Engineer: The target is a SUF system NifU family Fe-S cluster assembly protein from Microbacteriaceae.

Target sequence: MSRQDLRNLYQDVLVDHSHERHGYGLLEDPTAESHGINRSCGDEITLHIRAGDGVIESVGWTGHGCAISQASASMLSDIVAGLTRDECTRCLDRFRSMLQSRGKDDGDEELLGDAVALSGVSLYPPRINCAMLAWTALEDGLTRIDA

Starting minibinder: DELEEIVERIIKAVEDGSLSEKSKERLKKIYKKYFGREFDEKDAELNFVAYKAYPEDGEEEEELVEELKKVFEN

Computed backbone of the complex, before any changes:
Amino acid sequence: MSRQDLRNLYQDVLVDHSHERHGYGLLEDPTAESHGINRSCGDEITLHIRAGDGVIESVGWTGHGCAISQASASMLSDIVAGLTRDECTRCLDRFRSMLQSRGKDDGDEELLGDAVALSGVSLYPPRINCAMLAWTALEDGLTRIDA
Amino acid sequence: DELEEIVERIIKAVEDGSLSEKSKERLKKIYKKYFGREFDEKDAELNFVAYKAYPEDGEEEEELVEELKKVFEN
């Protein structure tokens, strides 16, 4: 697949997620609730986690933000469903690593699925916190499950 | 860096509707030349974060920055 074909694919994936917003909407019976704020641009998220039987069953979220933060939350929602907490932490660490790579890490589609389409954010540092917003809220929410 | 600054400025200008039709045409031509895809005004921010969208070498990056600055010229 050419570089141009990958750009086209990833832009479509990003646009679809920013519009479809998978997991948008708060849950009725969450196991945990966490909040995230990106002070640079004012983006906000509220994230609900429903967990049981050692796994994350689903997430739900609401808030306002840029297209990047919306797409990232949508991708997170797809990825974490059915994962254990350790698996979620591995995905989160891998995603953070990709975003901190300054263009050198294209991600790992087996762990990150559609979220590899955000790999270009690492070349655009002002948007890294936008892409991380939902994931840092997830990290906080996971700590609250055991509290 | 200078590329990040001009991209931010373009994104904001597209989102707030402040670009003239002439400037929009310049942006579309520049974007197509360097990224090989049609610029989508509805999601300006996403146009610049796609996989390896930015040039890989400093000379090409400097050219892109100078071309993007022309979006704001009369």

Analyst: Every structure and binding effect here is computed, not measured.

Engineer: What does V49N do in the binder's third helix?

Analyst: Predicted affinity decreases sharply. Valine rests against target I68 and V121, whereas the asparagine design finds no reliable placement. A polar amide probably suits that greasy patch poorly.

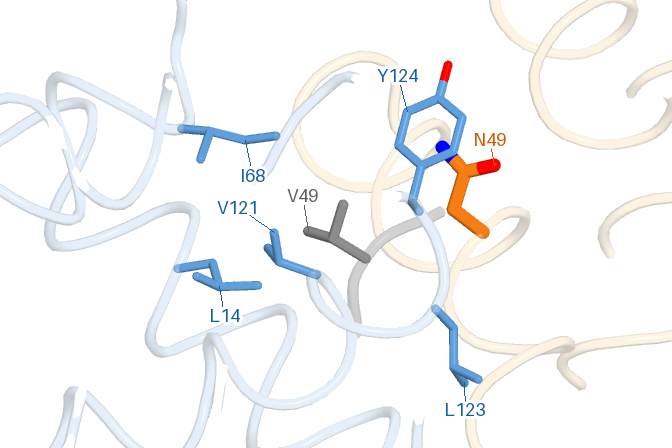
V49N overlaid on the earlier pose near target I68 and V121, with the old side chain gray, the new orange and target residues blue. Only one of the repeated predictions is pictured each time, with dashes for its possible hydrogen bonds; the text follows the consensus of the predictions, so the two can differ.

Engineer: And Y51Q, in the same helix?

Analyst: It is predicted to be neutral, so the starting design remains the incumbent. Tyrosine contacts target L6 and Y10 and hydrogen-bonds to D106. Glutamine instead hydrogen-bonds to target Q4, N8 and Q11, perhaps compensating.

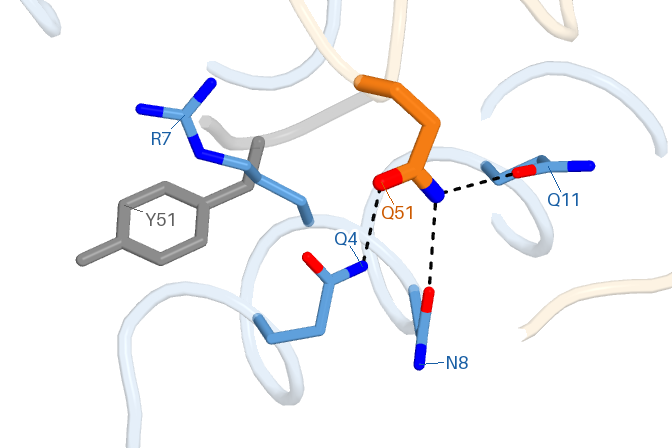
Y51Q with target Q4, N8 and Q11, the old binder overlaid on the new pose.

Engineer: What about F35D, in helix 2?

Analyst: It is predicted to impair binding. F35 hydrogen-bonds to target R7 through its backbone, which aspartate could also do, yet the binding mode becomes uncertain. Perhaps the ring supports the binder's fold.

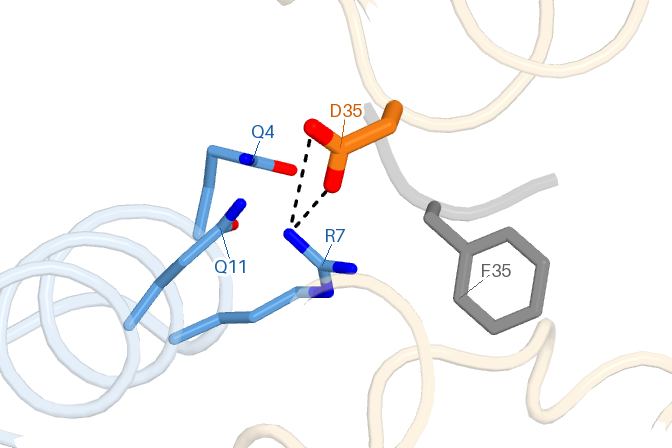
F35D beside target Q4, R7 and Q11.

Engineer: How does E8Q fare in helix 1?

Analyst: It is predicted to be tolerated, without displacing the incumbent. Glutamate hydrogen-bonds to target Y124 and forms a salt bridge with R127. Glutamine only grazes R127 as the binder shifts, so the charge seems dispensable.

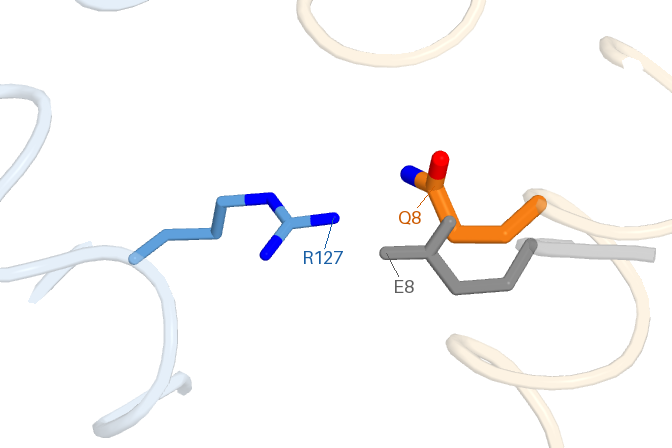
E8Q near target R127, the old binder overlaid on the new pose.

Engineer: Suppose we combine V7N in helix 1 with L46R in helix 3?

Analyst: The modelled interface deteriorates badly. V7 touches target Y124, and L46 nestles among target L14, V15, A67 and I68. With both replaced, no dependable pose emerges. Losing hydrophobic contact is a plausible cause, but neither change can be singled out.

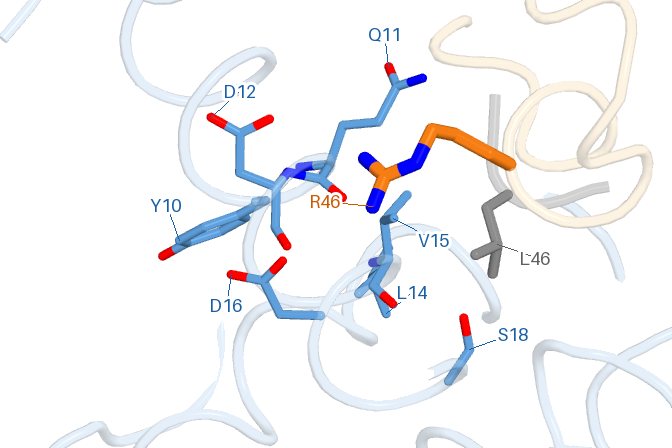
L46R overlaid on the earlier pose near target L14 and V15.

Engineer: What happens with V49E?

Analyst: This is predicted to be highly damaging. Valine's contacts with target I68 and V121 give way to an uncertain placement. Both amide and carboxylate fare poorly, suggesting this spot needs a nonpolar side chain.

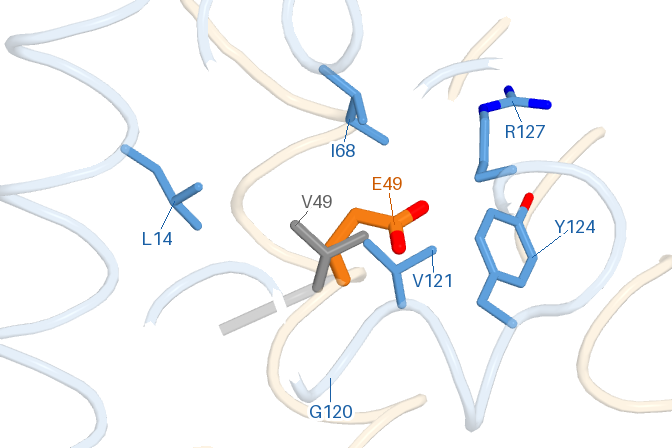
V49E overlaid on the earlier pose near target I68 and V121.

Engineer: And Y51F?

Analyst: Predicted affinity increases, making this the incumbent. The ring stays against target Y10 and D106, loses the hydroxyl's bond to D106, and gains a backbone hydrogen bond with target A117. Binder V49 gains one with target G120. Shedding the hydroxyl may let the helix settle more snugly.

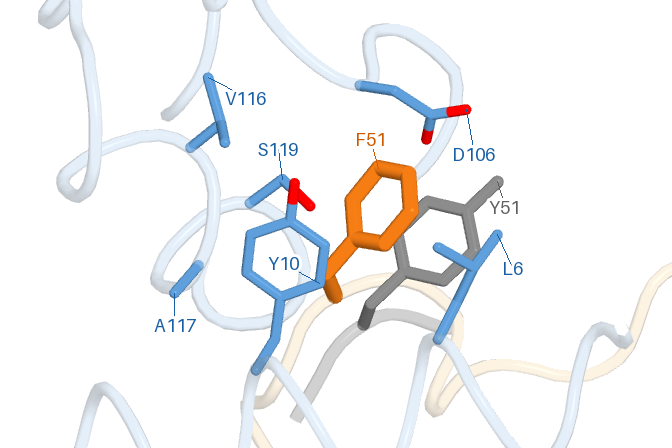
Y51F with target Y10, D106 and A117.

Engineer: On that background, what about E4I in helix 1 with L46N and K52A in helix 3?

Analyst: Together they are predicted to be severely deleterious. In the incumbent, E4 touches target P125 and P126, L46 fills its hydrophobic patch, and K52 pairs with target D106. The new design has no trustworthy pose. A polar residue at 46 is suspect, though the changes are confounded.

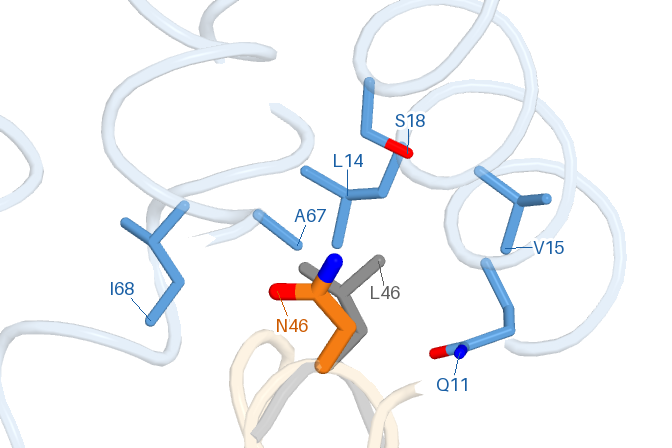
L46N overlaid on the earlier pose near target L14, V15, A67 and I68.

Engineer: How about I11L in helix 1, R37K in the loop after helix 2, and A50V in helix 3?

Analyst: The modelled interface improves, and all three carry forward. Position 11 skims target R127 either way. Lysine keeps arginine's salt bridge to target D12 but loses N8 and Q11. Valine adds target R7 to alanine's contacts with Y10 and Q11. Its bulk may fill space, but the pose shifts too, and the credit cannot be divided.

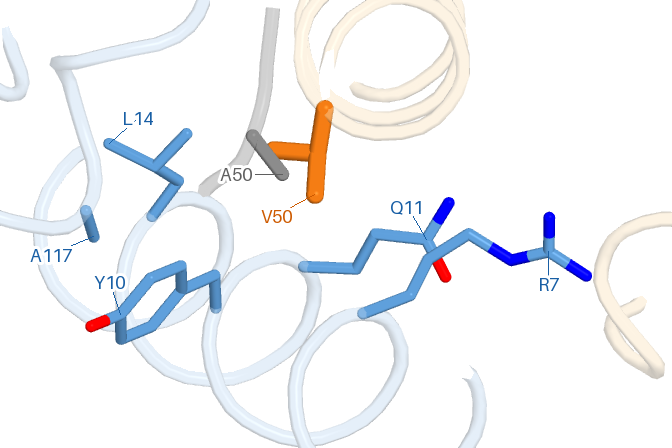
A50V with target R7, Y10 and Q11.

Engineer: What of D43I in helix 3, with P55D in the following loop?

Analyst: Predicted affinity falls steeply. D43 touches target V15 and hydrogen-bonds to H19, while P55's backbone bonds to target R3. Afterwards the placement is unresolved. Isoleucine's side chain cannot hydrogen-bond, and losing proline may loosen the loop, so either could matter.

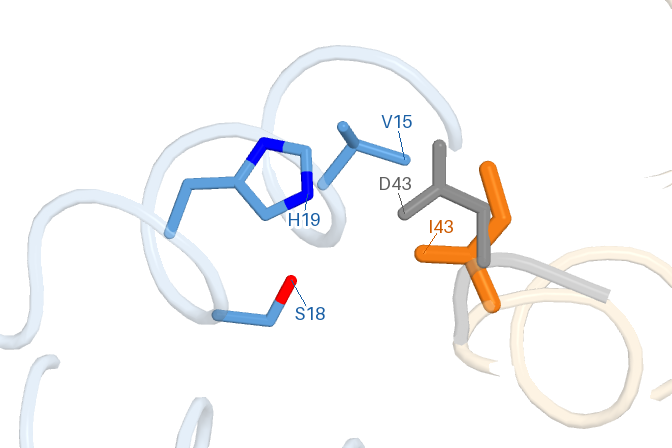
D43I beside target V15, S18 and H19.

Engineer: And A53P, at the end of helix 3?

Analyst: It is predicted to impair binding greatly. Alanine's backbone hydrogen-bonds to target R3, whereas proline merely brushes target L123. Binder N47 also loses target Q11. Proline lacks a backbone amide hydrogen and probably distorts the helix.

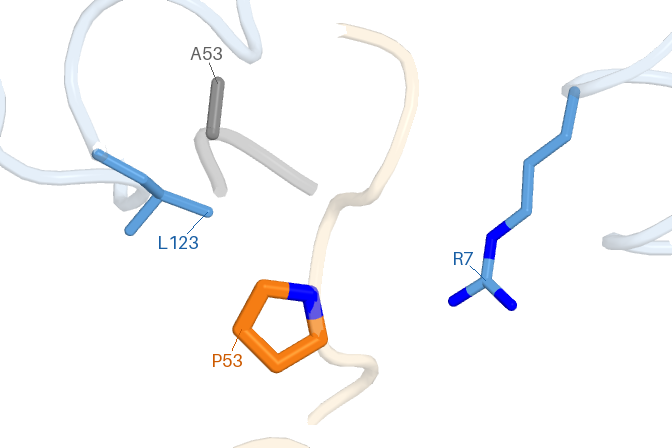
A53P near target R7 and L123, the old binder overlaid on the new pose.

Engineer: What do E45M and N47R do in that helix?

Analyst: The pair is predicted to be beneficial and joins the incumbent. Methionine gives up glutamate's salt bridge to target R127 and contact with C66, lying against I68, Y124 and R127. Arginine keeps asparagine's contacts with target Q11 and adds a salt bridge to D12. Nonpolar contact, charge pairing or both could be responsible.

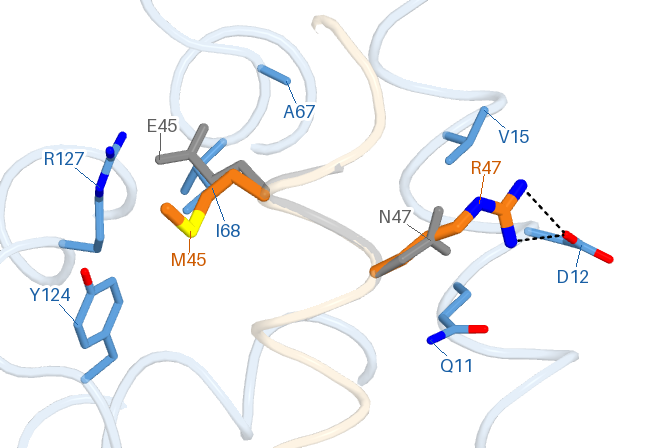
E45M and N47R with target Q11, D12, I68, Y124 and R127.

Engineer: What about L46F with E60R, in helix 4?

Analyst: The modelled interface deteriorates substantially. Phenylalanine keeps leucine's partners and reaches target S18 and A71, but binder V50 loses target Y10. R60 lacks glutamate's salt bridge to target R7 and makes no lasting contact. Crowding or charge repulsion could outweigh the ring's extra reach.

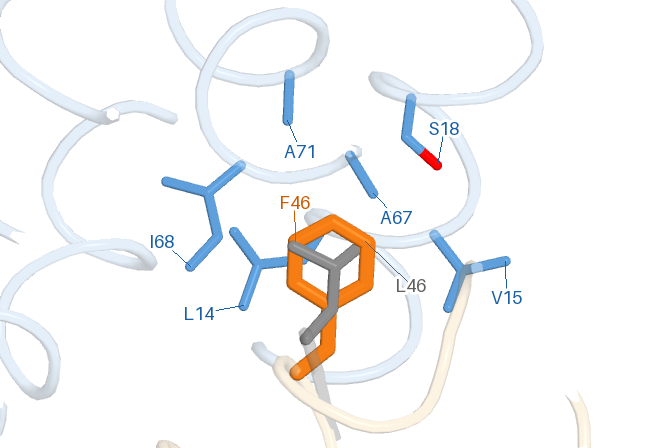
L46F among target L14, V15, S18, A67, I68 and A71.

Engineer: How does E8D compare?

Analyst: Predicted affinity is essentially unchanged, and E8 stays. The shorter aspartate trades the salt bridge with target R127 for a glancing touch. As with glutamine, losing that pairing seems to cost little.

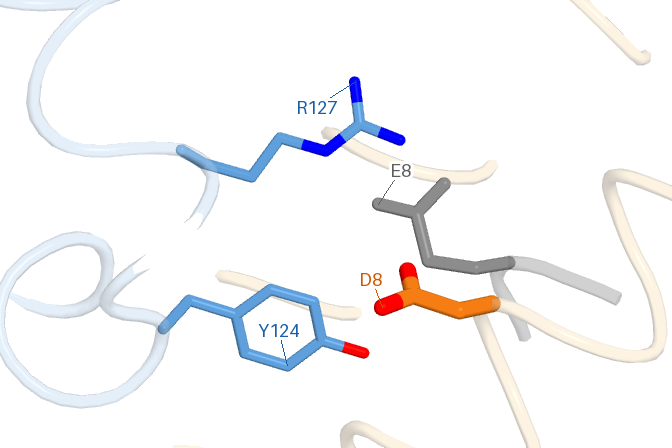
E8D near target Y124 and R127.

Engineer: And R47H?

Analyst: It is predicted to be neutral, so arginine is retained. Histidine keeps the contacts with target Q11, loses the D12 salt bridge and touches V15. Either the bridge adds little or the new contact offsets it.

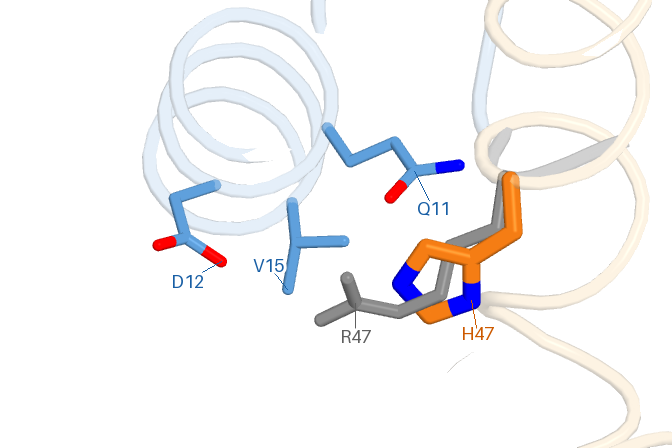
R47H with target Q11, D12 and V15.

Engineer: What does E4I do alone?

Analyst: It is predicted to be advantageous and is kept. Glutamate now touches only target Y124, while isoleucine also reaches P126. A nonpolar side chain plausibly suits those rings. This suggests the earlier triple change suffered from L46N or K52A, although the background differs.

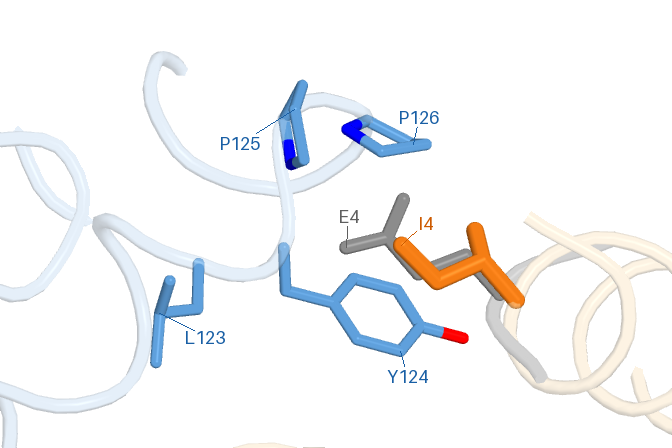
E4I beside target Y124, P125 and P126.

Engineer: Which design comes out best overall?

Analyst: This one, with E4I, I11L, R37K, E45M, N47R, A50V and Y51F. Its modelled interface is confident, and its predicted binding is far better than the starting design's.

Final sequence: DELIEIVERILKAVEDGSLSEKSKERLKKIYKKYFGKEFDEKDAMLRFVVFKAYPEDGEEEEELVEELKKVFEN

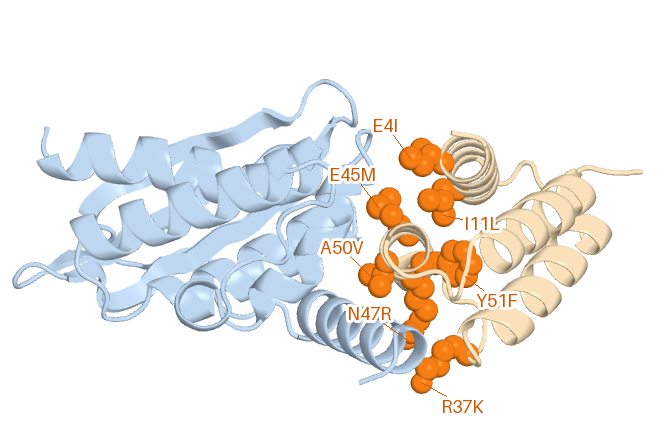
The final complex, with the target pale blue, the binder pale orange and changed side chains as orange spheres.

Engineer: So what does this target want from a binder?

Analyst: The predictions favor a nonpolar face on binder helix 3, with V49 against target I68 and V121, and L46 among target L14, V15, A67 and I68. Phenylalanine is preferred at binder position 51, as is isoleucine at 4, beside target Y124 and P126. M45 near target I68 and V50 near target Y10 fit the pattern, though each arrives with other changes.

Around that face, the favored design pairs binder D43 with target H19 and binder E60 with target R7, neither tested alone. The salt bridges from binder positions 8 and 47 appear optional. The predictions argue against polar residues at 49, aspartate at 35 and proline at 53. Polar or bulkier replacements for L46 also look risky, though that evidence comes only from combined changes.